Reading the interface between a nanobody and an IS110-like transposase domain

The target is a protein from Actinomycetes that contains an IS110-like transposase N-terminal domain. The modelled site combines a helical surface with neighboring loops and strands.

Target sequence: MELFCGIDWATSHHDVAVVDADGRVVARGRVDNDAAGFAQLLTLLAEVGDSAEHPIPVGIETDRGLWVGALRETGRAIYPINPLAASRYRARYALSGAKSDATDAVLLANIIRTDPDAHRRLPSTPS

Starting nanobody (VHH): EVQLLESGGGLVQPGGSLRLSCAASGFTISSHNMSWVRQAPGKGPEWVSGIFSIGGLTYYADSVKGRFTISRDNSKNTLYLQMNSLRAEDTAVYYCARDTATDGRLGYDYRGQGTLVTVSS

A model of the two together, with the target as the first chain:
């Protein structure tokens, strides 16, 4: 099953969403901004089928820092999403009449699901 | 008042070592994600290494992995960066910072002046 993860950074926690190839939300979560929260993220991904053979790619609105460094060590594709591109996708959802319960985490997951070639993939960490 | 005081920089030959210190006051260093960020002359800031608050897991930029080690001493409220096998491209001002998260963006709360590391033969 092809899955896509989005992470939206907030003040005290981070929102996580996983969608399938059709854009259906298959998991949601909220994790604290600490090592336990990172472990919770990895647990959530594992529960929906994350594996070394099929690592779930992640869309995020940054290309550096502690969380990006930690995520890169897991051997998954990381897609930093340009804020202008994110704004364009938000506008498309608004015009389509998308439900107000769409979160920024779901939006980021859908961006990498629908336009992976439009966004630069960060290189995998060397072993 | 929150303060971060970086020290330990200096002039060193390629292949040498330095240990940077970041003395924190006004907060408990283990209660925040902490990072080292460097800025070389004429370049933008580059994240070097970070340590999660609780749990203490550490991560590094590719350019320093295997050569640098971040650590902290909670009894001294101090963050460290051990830098080994230094190269000319490590020349920069090094800052410690608390990691922040605001409106979907990660950032860095700088409070000190940084400490200059110059790697030159």
């Amino acid at each position: 099953m092809e899955l896509f993860c989005g992470i939206d950074w907030a003040t005290s926690h981070h929102d996580v969403a996983v969608v399938d190839a059709d854009g259906r939300v298959v998991a949601r979560g909220r994790v604290d901004n600490d090592a336990a929260g990172f472990a919770q993220l990895l647990t959530l991904l594992a529960e929906v089928g994350d594996s070394a053979e099929h690592p779930i790619p992640v869309g995020i609105e940054t290309d550096r820092g502690l969380w990006v460094g930690a995520l890169r060590e897991t051997g998954r594709a990381i897609y930093p999403i340009n804020p202008l591109a994110a704004s364009r996708y938000r506008a498309r959802y608004a015009l389509s009449g998308a439900k107000s319960d769409a979160t920024d985490a779901v939006l980021l997951a859908n961006i990498i699901r629908t336009d992976p070639d439009a966004h630069r993939r960060l290189p995998s960490t060397p072993s | 008042e929150v303060q971060l005081l970086e020290s330990g920089g200096g002039l060193v030959q390629p292949g040498g070592s330095l240990r940077l210190s970041c003395a924190a006051s006004g907060f408990t260093i283990s209660s925040h994600n902490m990072s080292w960020v460097r800025q070389a002359p004429g370049k933008g800031p580059e994240w070097v290494s970070g340590i999660f608050s609780i749990g203490g897991l550490t991560y590094y930029a590719d350019s320093v992995k295997g050569r640098f080690t971040i650590s902290r001493d909670n009894s001294k409220n101090t963050l460290y960066l051990q830098m080994n096998s230094l190269r000319a491209e490590d020349t920069a001002v090094y800052y410690c910072a608390r990691d922040t998260a605001t409106d979907g963006r990660l950032g860095y709360d700088y409070r000190g002046q940084g400490t200059l590391v110059t790697v030159s033969s």

All structures and effects on binding here are computed predictions, plausible perhaps, but not measured. Residues are numbered sequentially along each chain, not by an antibody scheme.

At the start, the binder's Phe52, in CDR2, lies against target Asp34, Ala35, Phe38, Leu66, Trp67 and Ala70. Framework residues cover the target's Arg64 to Glu73 stretch, while CDR3 reaches target Trp9 and Ala10. Each mutant is made from, and compared with, the baseline, meaning the best design so far.

Q: Does N33L leave the binder's predicted affinity intact?

A: No, predicted affinity drops sharply. The binder's Asn33, in CDR1, hydrogen-bonds to the target's own Asn33, including its backbone, and rests against target Leu66. With leucine, the model finds no reliable placement for the binder, plausibly because a hydrocarbon side chain cannot supply those bonds.

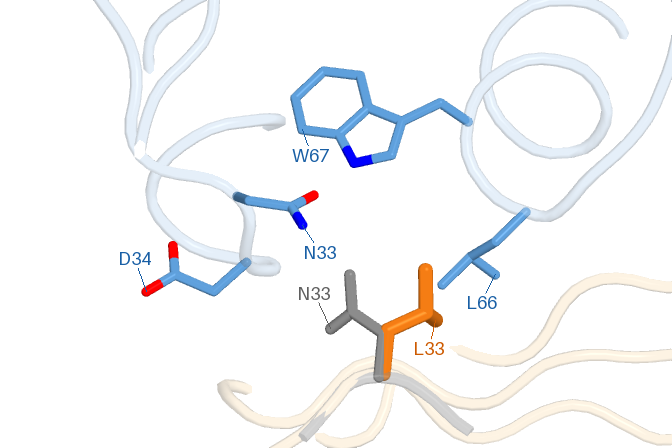
N33L laid onto the baseline pose, with the old side chain gray, the new one orange, and target Asn33, Asp34, Leu66 and Trp67 blue. Each close-up shows one of several predicted models, with close polar atoms joined by dashes; the discussion ignores those that don't recur across predictions.

Q: Which tag fits the I54L mutant: better, worse or tie?

A: A predicted tie. In CDR2, Ile54 only grazes target Ala35 and Ala36, and leucine similarly brushes Asp34 and Ala35. Exchanging these isomers at the rim seems to matter little, even though binder Leu106 loses contact with target Trp9. Isoleucine stays.

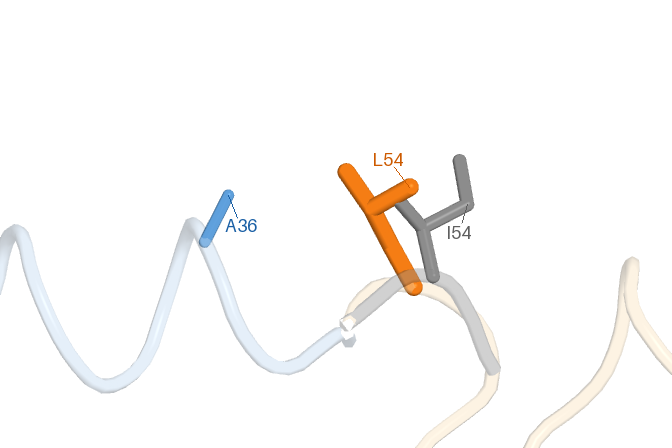
I54L beside target Ala36.

Q: Judge the I54G mutant: does modelled binding drop?

A: No, modelled binding climbs, and I54G enters the baseline. Glycine gives up isoleucine's faint contacts and makes no lasting ones, so contacts do not explain the gain. Its backbone freedom or lack of bulk may help CDR2 settle.

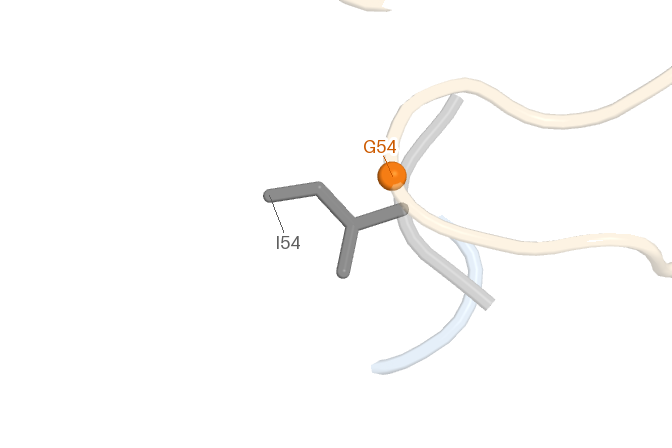
I54G, with no target residue near enough to draw.

Q: If the binder carried R105Y, would its predicted binding get stronger?

A: No, it is expected to stay about the same. Arg105, in CDR3, has no consistent partner in this baseline, and tyrosine merely skims target Glu61 and Thr62. Elsewhere, binder Pro45 gains a backbone hydrogen bond to target Arg64, binder Leu106 meets that same arginine, and binder Ala101 meets target Trp9. These additions bring no clear benefit, so arginine remains.

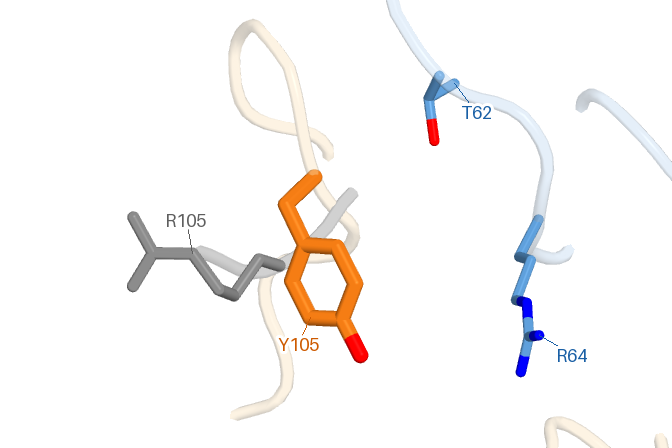
R105Y near target Thr62 and Arg64.

Q: Supposing the baseline acquires A101V, which way would computed binding move?

A: Upward, by the prediction, and the change is kept. Ala101, in CDR3, scarcely reaches target Trp9 and His14, whereas valine sits against Trp9, Ala10 and Thr11. Binder Leu106 also picks up target Trp67. Valine's two extra methyl groups probably fill space that alanine leaves open.

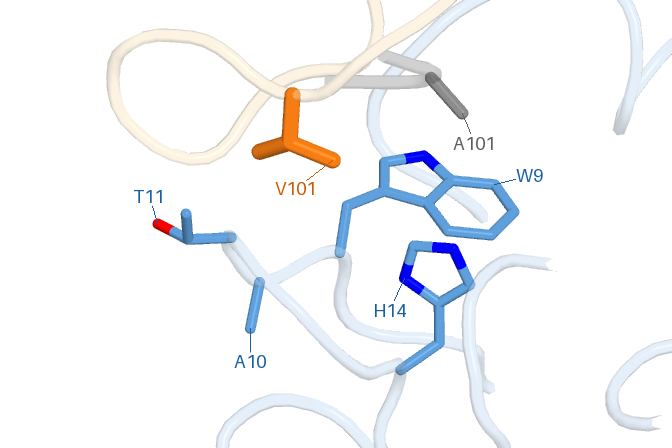
A101V, with the old binder laid onto the new pose, near target Trp9, Ala10, Thr11 and His14.

Q: Does L57I do anything to predicted binding at all?

A: Yes, it greatly weakens it in the model. Both side chains at this CDR2 position touch target Ala35, although binder Leu106 loses target Trp67 in the mutant. Isoleucine branches closer to the backbone and may shift the loop, but the contacts hardly account for so large a loss.

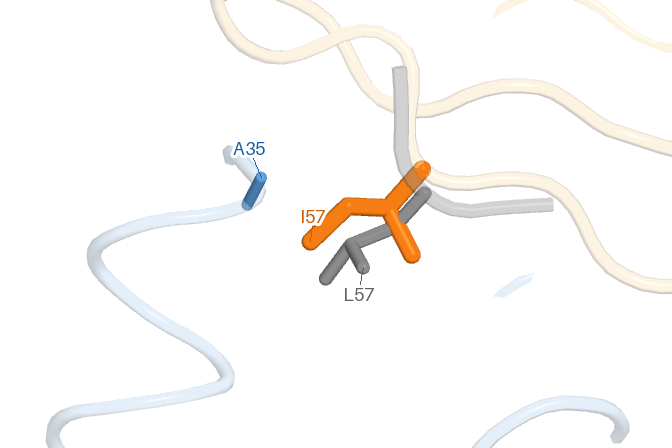
L57I beside target Ala35.

Q: Does V101W preserve the binder's modelled affinity?

A: Yes, modelled affinity is essentially intact. Tryptophan keeps valine's partners, reaches target His14 and Thr62, and adds a backbone hydrogen bond to target Thr11. Meanwhile, binder Trp47 loses target Gly69, binder Leu106 loses target Trp9, and binder Asp99 loses a hydrogen bond to the backbone of target Leu66. The large ring's gains may be offset by these losses, and valine stays.

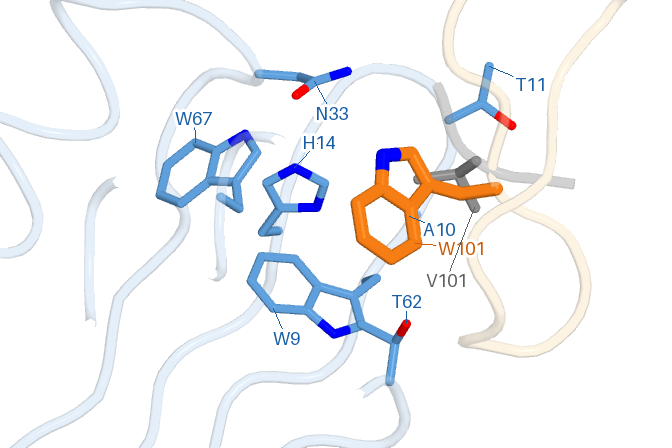
V101W among target Trp9, Ala10, Thr11, His14 and Thr62.

Q: Is the Y108F mutant better, worse or tied?

A: Better, as predicted by the model, so Y108F joins the baseline. Tyr108, in CDR3, leans on target Arg64 and Gly65, while phenylalanine only brushes Gly65. Reduced contact does not itself explain the improvement. Perhaps the hydroxyl is awkward to accommodate where it makes no hydrogen bond to the target.

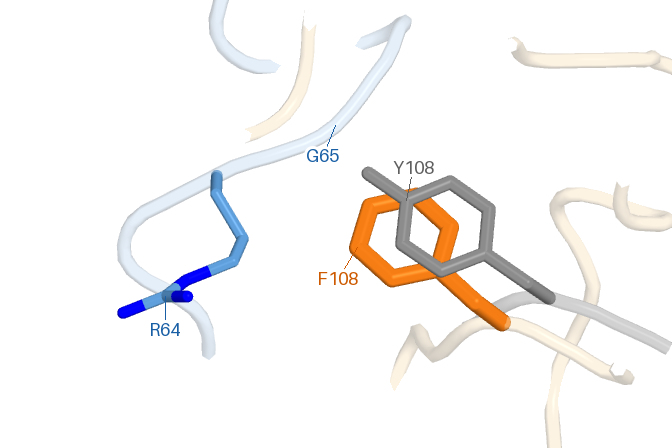
Y108F near target Arg64 and Gly65.

Q: Consider D99N: does predicted binding fall?

A: Yes, predicted binding falls steeply. Asp99, in CDR3, only lightly touches target Leu66. With asparagine the binder adopts a different pose, in which the new residue contacts and hydrogen-bonds to target Thr43, outside the original site. Since the two side chains are similar in size, the carboxylate may help hold CDR3 in shape.

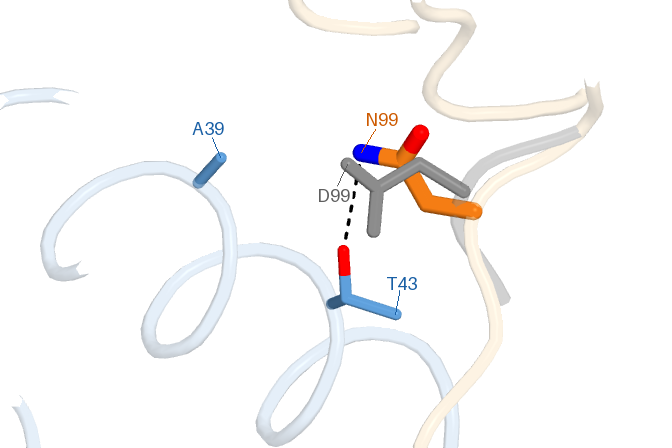
D99N, with the old binder laid onto the new pose, near target Ala39 and Thr43.

Q: Would a binder carrying Y59N be expected to bind more strongly?

A: No, expected binding is about level, and tyrosine is retained. Framework Tyr59 spreads across target Leu66, Gly69, Ala70 and Glu73. Asparagine touches only Gly69 but hydrogen-bonds to its backbone, while binder Trp47 loses contact with that glycine. The new bond may compensate for the missing ring.

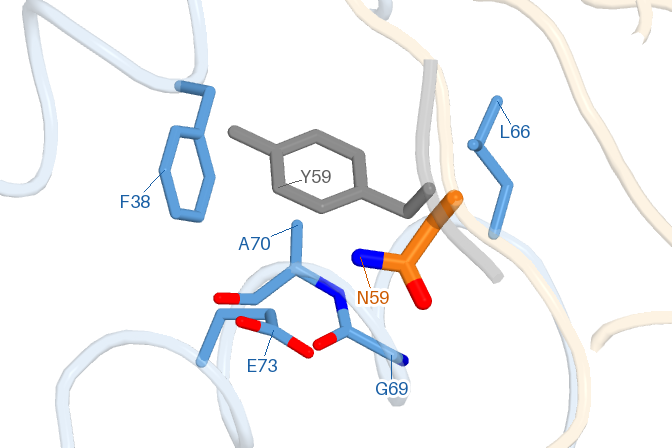
Y59N facing target Phe38, Leu66, Gly69, Ala70 and Glu73.

Q: If the baseline takes on D99L, in which direction does modelled binding go?

A: Far downward, the model suggests. Aspartate's slight contact with target Leu66 gives way to a complex with no dependable pose. Both a neutral amide and a hydrophobic side chain fare badly here, which supports a structural role for the binder's aspartate.

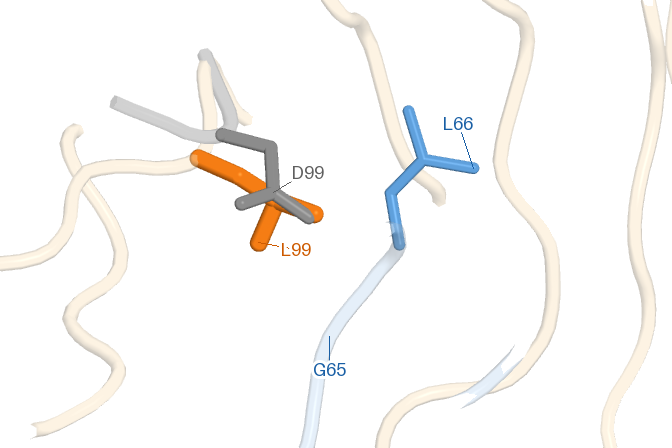
D99L laid onto the baseline pose, near target Gly65 and Leu66.

Q: Does V101L have any effect on computed binding?

A: Yes, computed binding weakens severely. Leucine meets target Trp9, Ala10 and Thr11 just as valine does, but binder Trp47 loses target Gly69 and binder Leu106 loses target Thr62. Size alone is an unlikely cause, since tryptophan is tolerated and also costs the Gly69 contact. Leucine's particular shape may seat CDR3 poorly.

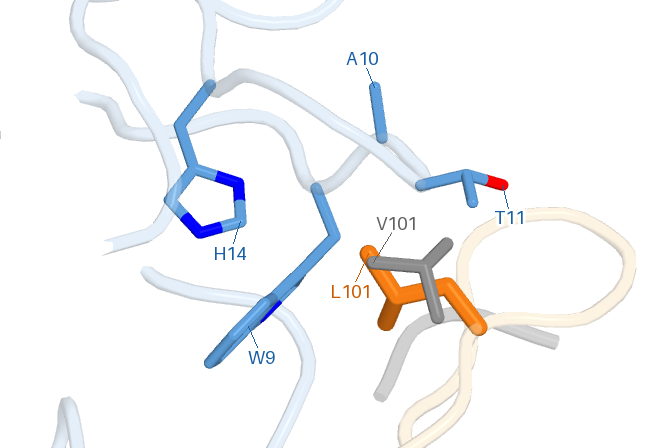
V101L beside target Trp9, Ala10, Thr11 and His14.

Q: Is predicted affinity intact after S53Y?

A: No, predicted affinity drops. Ser53, in CDR2, skims target Asn33, Asp34 and Ala35. Tyrosine presses against Asp34, and its backbone hydrogen-bonds to that of Ala35. The added contacts leave the decline unexplained, though a bulky ring may be hard to fit at this point in the loop.

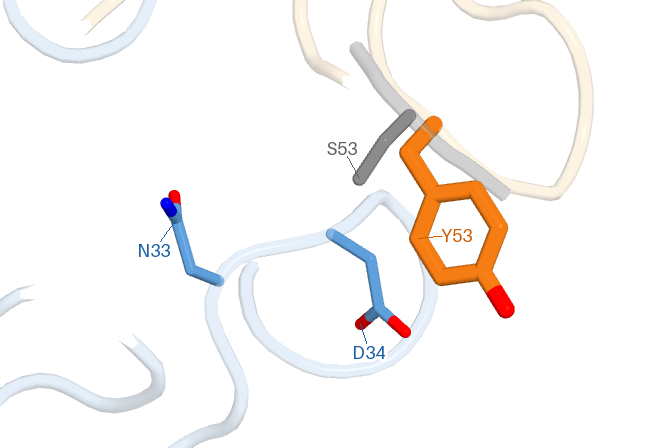
S53Y near target Asn33 and Asp34.

Q: Better, worse or tie: where does Y59L belong?

A: Worse, in the prediction. Leucine keeps tyrosine's contacts with target Leu66, Gly69 and Ala70 but misses Glu73. Binder Trp47 loses target Gly69, while binder Asp62 gains target Pro126. Because the smaller asparagine holds level, this position may prefer a side chain with a polar group to a purely hydrophobic one.

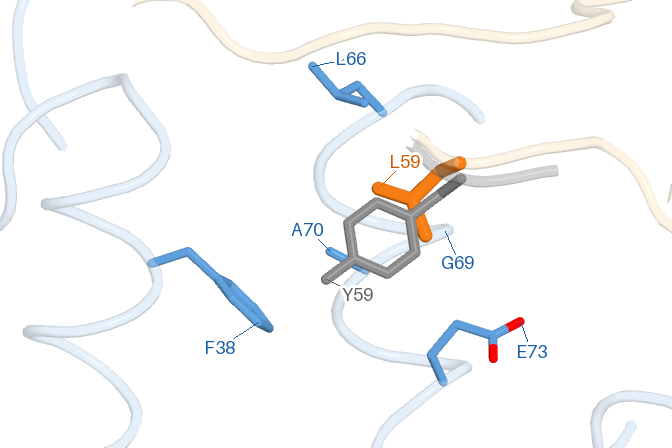
Y59L facing target Phe38, Leu66, Gly69, Ala70 and Glu73.

Q: Judge N33L on the present baseline: does modelled binding drop?

A: Yes, modelled binding again drops heavily. This time leucine has a place against target Asn33 and Leu66, but the hydrogen bond from the binder's asparagine to target Asn33 is gone. Packing alone apparently cannot replace that polar pairing.

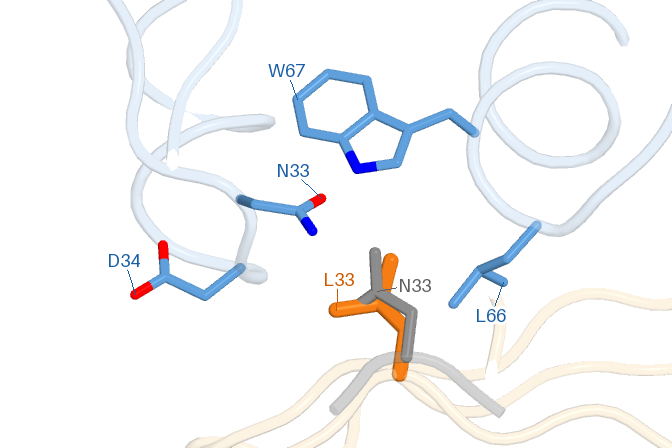
N33L near target Asn33, Asp34, Leu66 and Trp67.

The best design overall carries I54G+A101V+Y108F and is predicted to bind far better than the starting nanobody.

Final sequence: EVQLLESGGGLVQPGGSLRLSCAASGFTISSHNMSWVRQAPGKGPEWVSGIFSGGGLTYYADSVKGRFTISRDNSKNTLYLQMNSLRAEDTAVYYCARDTVTDGRLGFDYRGQGTLVTVSS

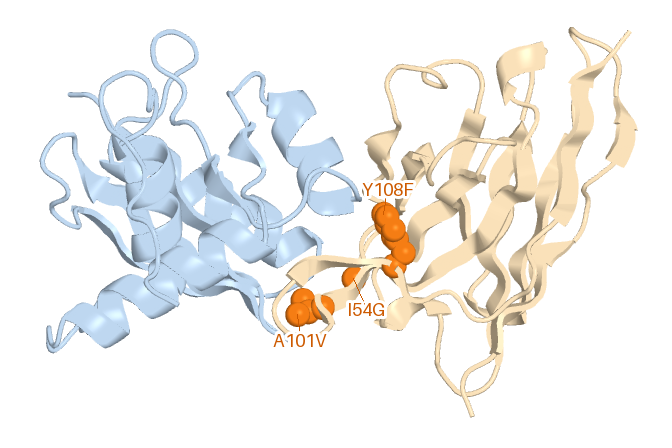
The final complex, with the target pale blue, the binder pale orange, and side chains that differ from the start as orange spheres.

The predictions favor a binder that covers the target's hydrophobic helical surface around Leu66. Binder Phe52, Trp47 and Tyr59 supply aromatic packing there. Around them, binder Asp62 and Lys65 form salt bridges with target Arg72 and Glu73, respectively, and binder Pro45 makes a backbone hydrogen bond to target Arg64. Of these positions only 59 is varied, and it accepts tyrosine or asparagine more readily than leucine.

Elsewhere on the binder, the predictions favor a hydrogen-bonding asparagine at 33, a small serine at 53, glycine at 54 and leucine at 57. In CDR3 they favor aspartate at 99, phenylalanine at 108, and valine at 101 against target Trp9 to Thr11, with tryptophan about equal. Binder Leu106 adds packing against target Trp9 and Thr62. Binder Arg105 touches target Pro83 in the final complex, though tyrosine does about as well in an earlier baseline.

The changes they disfavor most are leucine at 33 or 101, isoleucine at 57, and asparagine or leucine at 99, followed by tyrosine at 53 and leucine at 59. On this surface, side-chain shape and polarity appear to be better guides than added contact alone.